Client: My starting design is a nanobody against a PqqD family protein from Pseudonocardiaceae. How does it sit?

Target sequence: MEHTIPLRRADVRTRRYRGVLVIATSERAFELNEEAEFVFRAIDGAATVHDIAARLADRYRYALLDAIADTWALVEALAERNVVVTAPGQAGATSSYGWTSPSAL

Starting nanobody: QVQLVESGGGLVQAGDSLRLSCAASGRTHSIAEMGWFRQAPGKERERVASIARFVDETDYADSVKGRFTISRDNAKRTLYLQMNTLKPEDTAVYYCAARATGGRLYWGQGTQVTVSS

Predicted complex (target, then binder):
């Protein structure tokens, strides 16, 4: 999945509040931490997950394989929140995220 | 491979406080969310609190709101649950959990919390 090119959804808005990047979708708003902001700002519709991870690893000085895992985990979390899409055929999928499900036990 | 080890459980009196810790090790970079679950005798395991890794989101069961606080220390790769104003109803085995990419779940072995009246 590191060759995937993430795309920001067109209906996403951003603003900075007290030094924190806030992302708003039609459903809600999220505050990103520093590492998540770095990755989000690298999403330009051309860079792959691998490309973004290479920049993350260089910026924060850690192993590329770990940065790929981090970048993918963040991209997946943003996709669950309708902030990005990871494939053209998945655009417009109904939002259904259960990344925290009490019944998952 | 992620390993989770809970600590900090014990026997306390109603009204006391207790802090649980969960040490995470292994390939933790794929983890997107962590949480605390509990299971009382004869009951289903229930979510107590959860915290997202990349966004500023926490969630609490209604029964613990205002009394329990989830937090993490990323440098130590440790998850915490501060439990204040404990009640006998909070008696349970408490489990640390992590959710990874693709929905994979990891569980600790649990730590017993017993609150006597």
């Amino acid at each position: 999945m590191e060759h995937t090119i993430p795309l920001r959804r067109a209906d996403v808005r951003t603003r900075r509040y007290r030094g924190v990047l806030v992302i708003a979708t039609s459903e809600r708003a999220f505050e990103l931490n520093e590492e998540a902001e770095f990755v989000f700002r690298a999403i330009d519709g051309a860079a792959t997950v691998h490309d973004i991870a290479a920049r993350l690893a260089d910026r924060y000085r850690y192993a590329l394989l770990d940065a790929i895992a981090d970048t993918w985990a963040l991209v997946e979390a943003l996709a669950e929140r309708n902030v990005v899409v990871t494939a053209p055929g998945q655009a417009g999928a109904t939002s259904s995220y259960g990344w925290t499900s009490p019944s998952a036990l | 491979q992620v390993q989770l080890v809970e600590s900090g459980g014990g026997l306390v009196q109603a009204g006391d406080s207790l802090r649980l810790s969960c040490a995470a090790s292994g390939r933790t970079h794929s983890i997107a969310e962590m949480g605390w679950f509990r299971q009382a005798p004869g009951k289903e395991r229930e979510r107590v609190a959860s915290i997202a890794r990349f966004v500023d989101e926490t969630d609490y069961a209604d029964s613990v709101k205002g009394r329990f606080t989830i937090s993490r220390d990323n440098a130590k790769r440790t998850l915490y649950l501060q439990m204040n104003t404990l009640k006998p109803e909070d008696t349970a085995v408490y489990y640390c959990a992590a959710r990874a990419t693709g929905g994979r779940l990891y569980w600790g072995q649990g730590t017993q919390v017993t609150v006597s009246s």

Consultant: Structures and binding verdicts here are all computed, with no experiment behind them. Numbering runs sequentially along each chain. CDR2 pairs backbone to backbone with the target's Glu31 and Asn33, while all three CDRs reach the helical face spanning its Asp66 to Arg81. The target's Trp99 and Leu105, in a loop near the chain's end, supply further packing.

Client: Taking that as the baseline, what about Val55→Leu in CDR2? The valine packs against the target's Phe30.

Consultant: That is predicted to weaken binding sharply, and the design has no reliable pose. Leucine reaches farther and lacks valine's strand-favoring branch near the backbone, so it may fit poorly here.

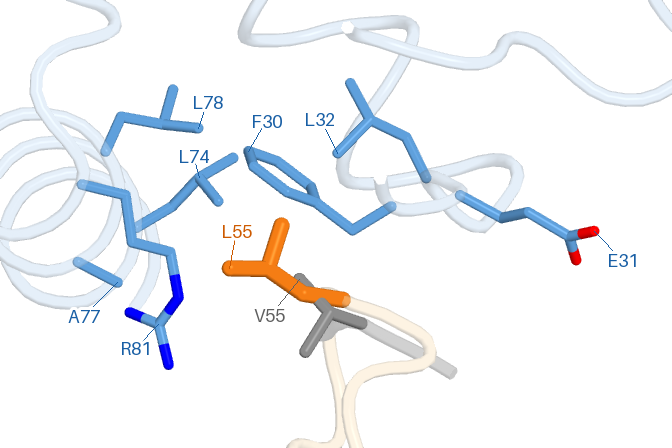
Val55→Leu near the target's Phe30 and Leu32, with the old side chain gray, the new one orange and target residues blue. Throughout, dashed lines are the polar contacts of just the one model drawn; the discussion ignores those that don't recur across predictions.

Client: Suppose I combine Glu33→Ser, Glu57→Ile and Arg99→Glu. On the target, Glu33 and Arg99 touch Trp99, Arg99 pairs with Glu80, and Glu57 meets Phe30 and pairs with Arg81.

Consultant: Predicted binding falls steeply, with no dependable pose. Giving up both salt bridges and placing an acid near the target's Glu80 could explain it, though the mutations can't be judged separately.

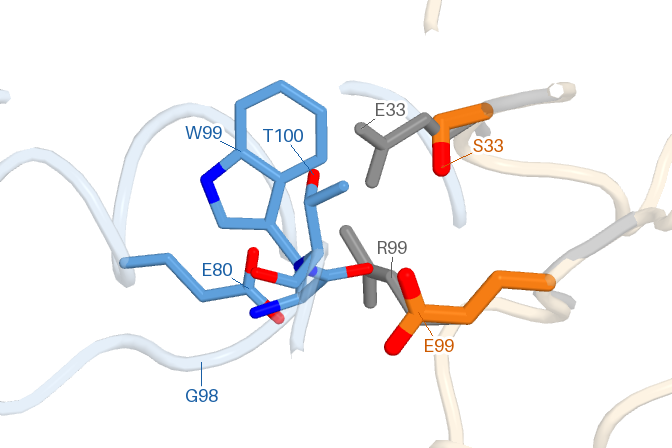
Arg99→Glu and Glu33→Ser, overlaid on the baseline pose, near the target's Glu80 and Trp99.

Client: And Gly102→His in CDR3? The glycine's backbone hydrogen-bonds to the target's Glu76.

Consultant: Expect much weaker binding; the placement becomes uncertain. The loop may need glycine's small size or flexibility to make that bond.

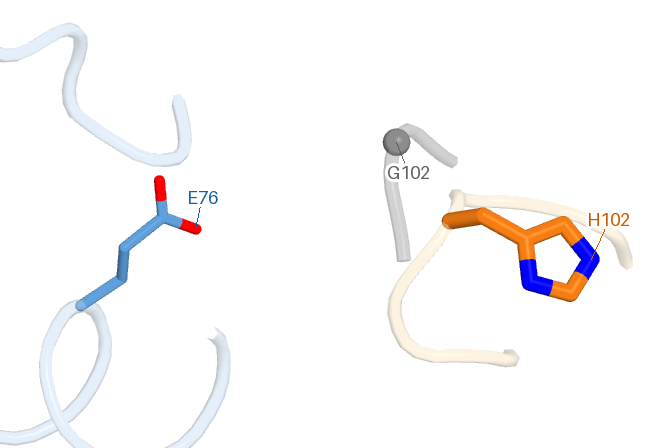
Gly102→His beside the target's Glu76.

Client: How about Ser50→Leu, Phe54→Leu and Leu105→Met? Only Phe54 has steady contacts, packing on the target's Ala73 and Leu74 and pairing backbones with its Asn33.

Consultant: The trio is predicted to weaken binding greatly, and no convincing pose emerges. Leucine may fill the ring's space poorly, but the other mutations could also contribute.

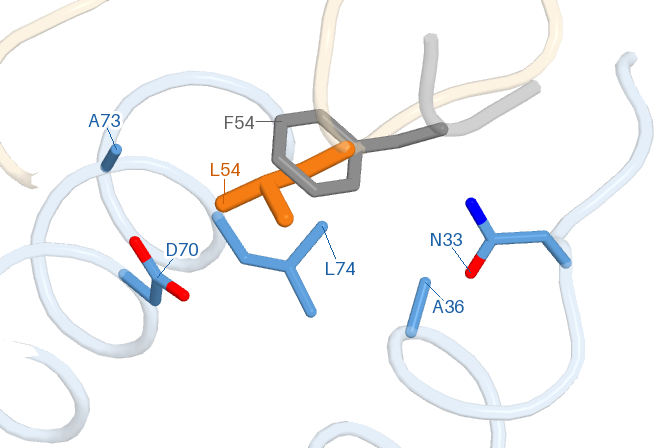
Phe54→Leu among the target's Asn33, Ala73 and Leu74.

Client: Consider Ser30→Thr, Asp56→Tyr and Thr101→Tyr. Ser30 grazes the target's Ala69 and Ala73, Asp56 pairs backbones with its like-charged Glu31, and Thr101 rests on its Trp72 and Ala73.

Consultant: Modelled binding is weaker, and the pose is unreliable. All three side chains grow, so crowding is plausible, without pointing to any one.

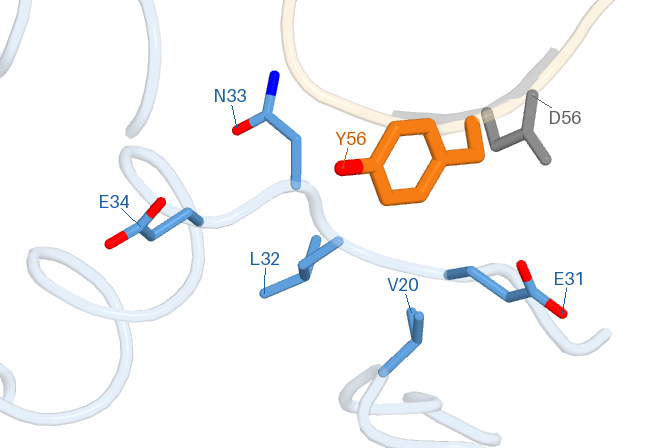
Asp56→Tyr near the target's Glu31 and Asn33.

Client: What if Phe54→Leu comes with Ser50→Gln and Gly102→Pro? Ser50 has no steady partner, Phe54 sits on the target's Ala73 and Leu74, and Gly102 bonds to its Glu76.

Consultant: A large loss of binding is predicted, with no trustworthy pose. Proline cannot donate a backbone hydrogen bond, which may compound the loss of the ring.

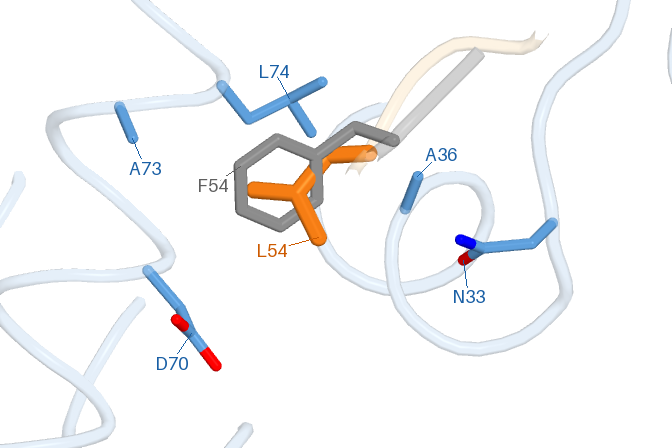
Phe54→Leu near the target's Ala36, Ala73 and Leu74.

Client: Take Arg53→Gly, Phe54→Tyr and Asp56→Thr. All three original residues hydrogen-bond with the target's Glu31 or Asn33, and Arg53 forms a salt bridge with its Asp70.

Consultant: Together they are predicted to weaken binding severely, leaving the placement unresolved. Glycine forfeits the salt bridge and tyrosine brings a hydroxyl to a nonpolar patch; either might matter.

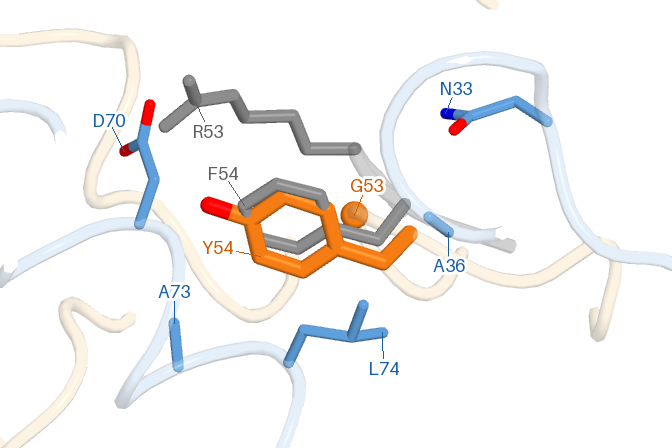
Phe54→Tyr and Arg53→Gly near the target's Asn33, Asp70 and Leu74.

Client: What does His29→Asn do in CDR1? The histidine lies against the target's Tyr62, Asp66 and Asp70, hydrogen-bonding to Asp70.

Consultant: It is predicted to weaken binding, and the pose is doubtful. Asparagine can hydrogen-bond too, but probably can't match the ring's reach and packing surface.

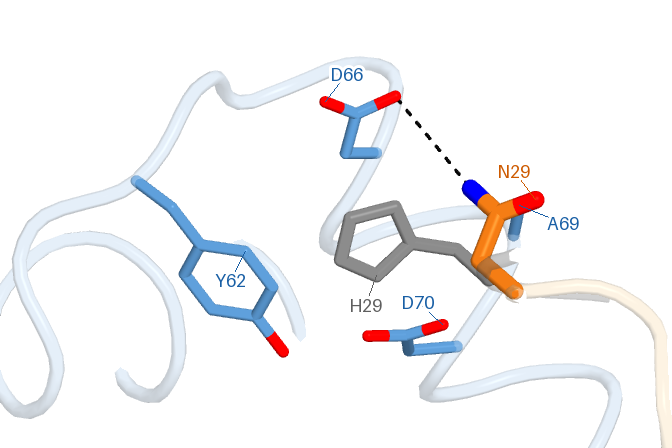
His29→Asn near the target's Tyr62, Asp66 and Asp70.

Client: And Thr58→Ile, at a CDR2 position with no steady target contact?

Consultant: That is predicted to strengthen binding greatly, and it becomes the baseline. Isoleucine makes no steady contact either, and the binder's Arg45 stops packing on the target's Leu105. The contacts don't explain the gain; perhaps isoleucine steadies the binder's own strand.

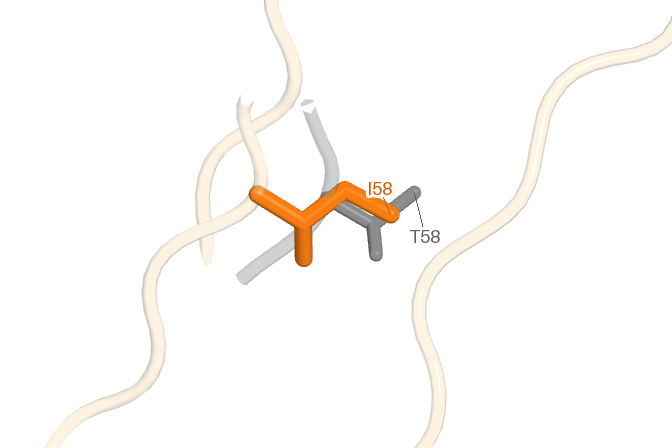
Thr58→Ile, with no target residue close enough to show.

Client: On that baseline, how does Ser30→Thr fare alone? The serine only brushes the target's Ala69 and Ala73.

Consultant: Predicted binding drops heavily, and no firm pose remains. Even an added methyl may disturb how CDR1 lies against the helix.

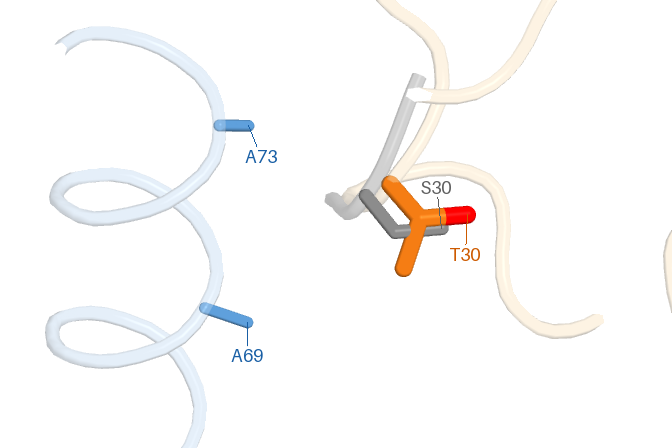
Ser30→Thr beside the target's Ala69 and Ala73.

Client: What about Glu33→Asp, Asp56→Ser and Gly103→Asn? Glu33 touches the target's Trp99, Asp56 pairs backbones with its Glu31, and Gly103 has no steady contact.

Consultant: The set is predicted to strengthen binding, so all three join the baseline. Asp33 keeps the Trp99 contact, although it sits near the target's like-charged Glu80. Ser56 keeps the backbone bond without an acid next to the target's Glu31. Asn103 skims the target's Glu76 and Gly98, and the binder's Arg99 now packs on that glycine. Relieved repulsion at position 56 may help, but no mutation can be credited individually.

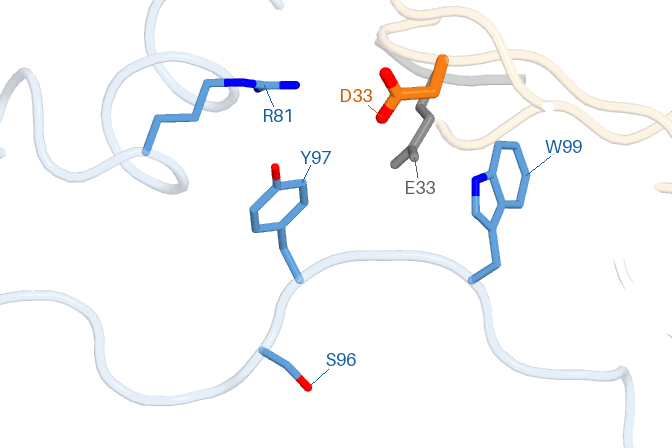
Glu33→Asp near the target's Arg81, Tyr97 and Trp99.

Client: With those in place, what of Ser30→Thr? Serine still lightly meets the target's Ala69 and Ala73.

Consultant: Binding is predicted to weaken here too. Threonine makes the same faint contacts, so they offer no explanation, though the loop's shape may favor serine.

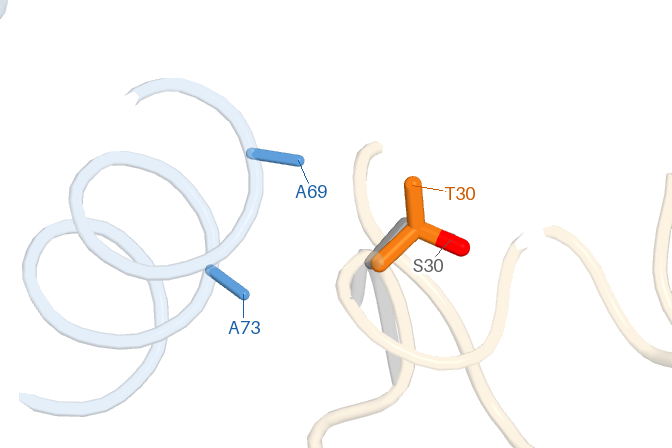
Ser30→Thr next to the target's Ala69 and Ala73.

Client: And Glu57→Ala? The glutamate forms a salt bridge with the target's Arg81.

Consultant: The prediction is far weaker binding, without a credible pose. Alanine has neither the reach nor the charge to engage that arginine.

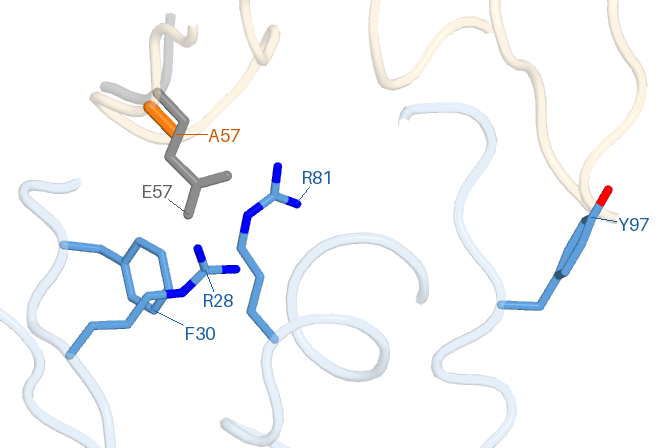
Glu57→Ala near the target's Arg28, Arg81 and Tyr97.

Client: What about Glu57→Met, a longer replacement for that partner of the target's Arg81?

Consultant: It too is predicted to weaken binding sharply, and the placement is uncertain. Methionine offers length without charge, suggesting that the carboxylate is what counts.

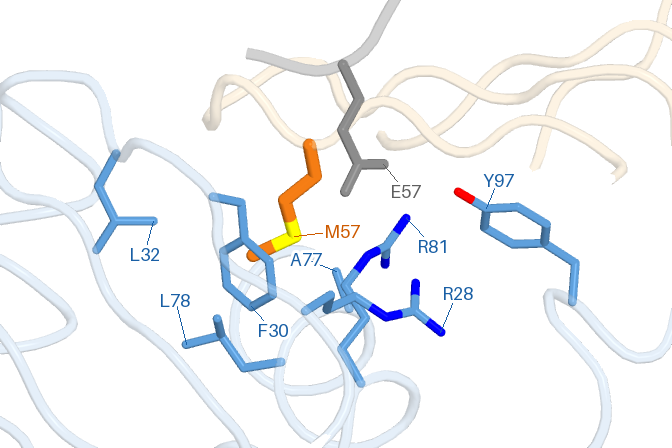
Glu57→Met near the target's Arg28, Phe30 and Arg81.

Client: How does Thr101→Ile do? In the baseline, threonine packs against the target's Trp72, Ala73 and Glu76.

Consultant: Computed binding is much weaker. Isoleucine keeps Trp72 and Ala73 but trades Glu76 for Ala69. A larger, wholly nonpolar side chain may sit badly next to that glutamate.

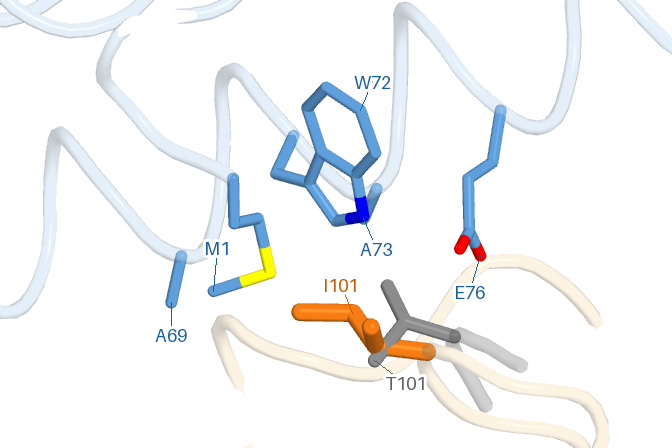
Thr101→Ile near the target's Ala69, Trp72, Ala73 and Glu76.

Client: And Ala32→Ile in CDR1, where alanine just reaches the target's Ala73?

Consultant: This is predicted to strengthen binding and enters the baseline. Isoleucine packs against the target's Ala73, Glu76 and Ala77, probably filling space along the helix that alanine leaves open. The binder's Asp33 also no longer lies close to the target's Glu80.

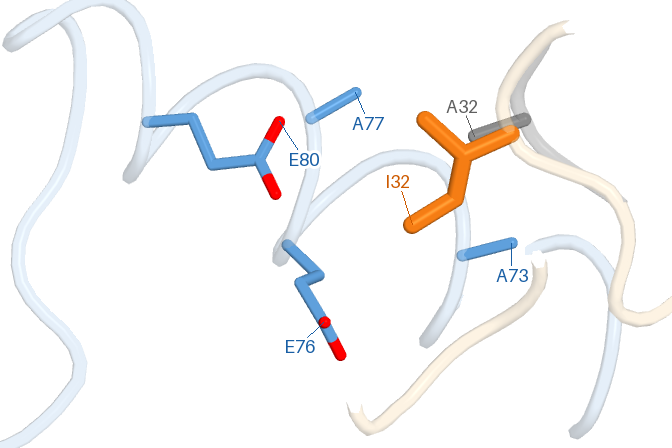
Ala32→Ile against the target's Ala73, Glu76 and Ala77.

Client: What about Ser56→Lys? Serine pairs backbones with the target's Glu31 and makes another hydrogen bond to that residue's backbone.

Consultant: Predicted binding is essentially unchanged, so the baseline keeps serine. Lysine retains the backbone pairing and packs on Glu31, without a salt bridge. The extra hydrogen bond goes, as does the binder's Val55 contact with the target's Phe30, so gains and losses may cancel.

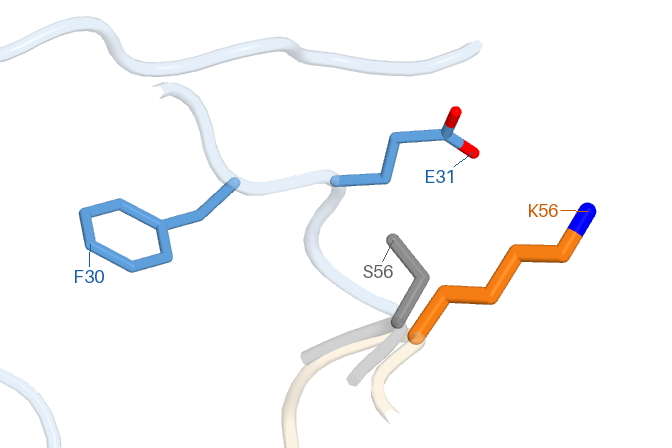
Ser56→Lys beside the target's Phe30 and Glu31.

Client: And Ser56→Pro, at that same hydrogen-bonding position opposite the target's Glu31?

Consultant: Proline is predicted to weaken binding. It packs on Glu31 but loses both hydrogen bonds. Since lysine is tolerated, the likely cause is proline's missing backbone NH.

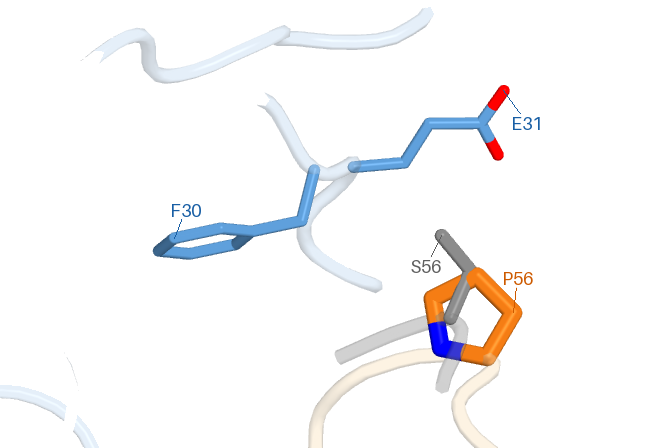
Ser56→Pro beside the target's Phe30 and Glu31.

Client: Which design comes out best overall?

Consultant: The one carrying Ala32→Ile, Glu33→Asp, Asp56→Ser, Thr58→Ile and Gly103→Asn. It has a confidently modelled interface and is predicted to bind far more strongly than the start.

Its sequence: QVQLVESGGGLVQAGDSLRLSCAASGRTHSIIDMGWFRQAPGKERERVASIARFVSEIDYADSVKGRFTISRDNAKRTLYLQMNTLKPEDTAVYYCAARATGNRLYWGQGTQVTVSS

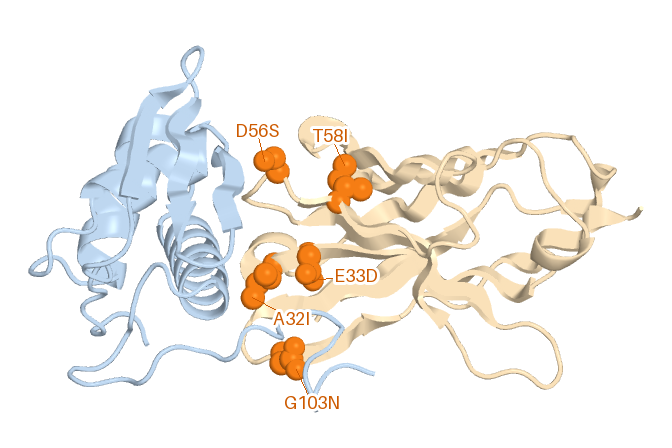
The final complex, with the target pale blue, the binder pale orange and side chains that differ from the start as orange spheres.

Client: So what does this target want from a binder?

Consultant: The predictions favor a CDR2 that pairs backbones with the target's Glu31 and Asn33, with serine or lysine at binder position 56 and compact Val55 against the target's Phe30. They favor an acid at position 57, which in the best design reaches the target's Arg28, Arg81 and Tyr97, and isoleucine at 58, for reasons the contacts leave open.

Along the target's helical face, they favor His29 for its ring and hydrogen bond, Ile32 for nonpolar packing, and small side chains at Ser30, Thr101 and Gly102. The best design also keeps Phe54 on the target's Ala36, Ala73 and Leu74, with Arg53 and Arg99 paired to its Asp70 and Glu80, though those binder residues change only in combinations. The target's Trp99 is surrounded by the binder's Asp33, Phe37, Arg47, Ser50, Ala97, Arg99 and Leu105.

The predictions argue against proline at binder position 56, losing the charge at 57, shrinking 29, and adding bulk at 30, 55, 101 or 102.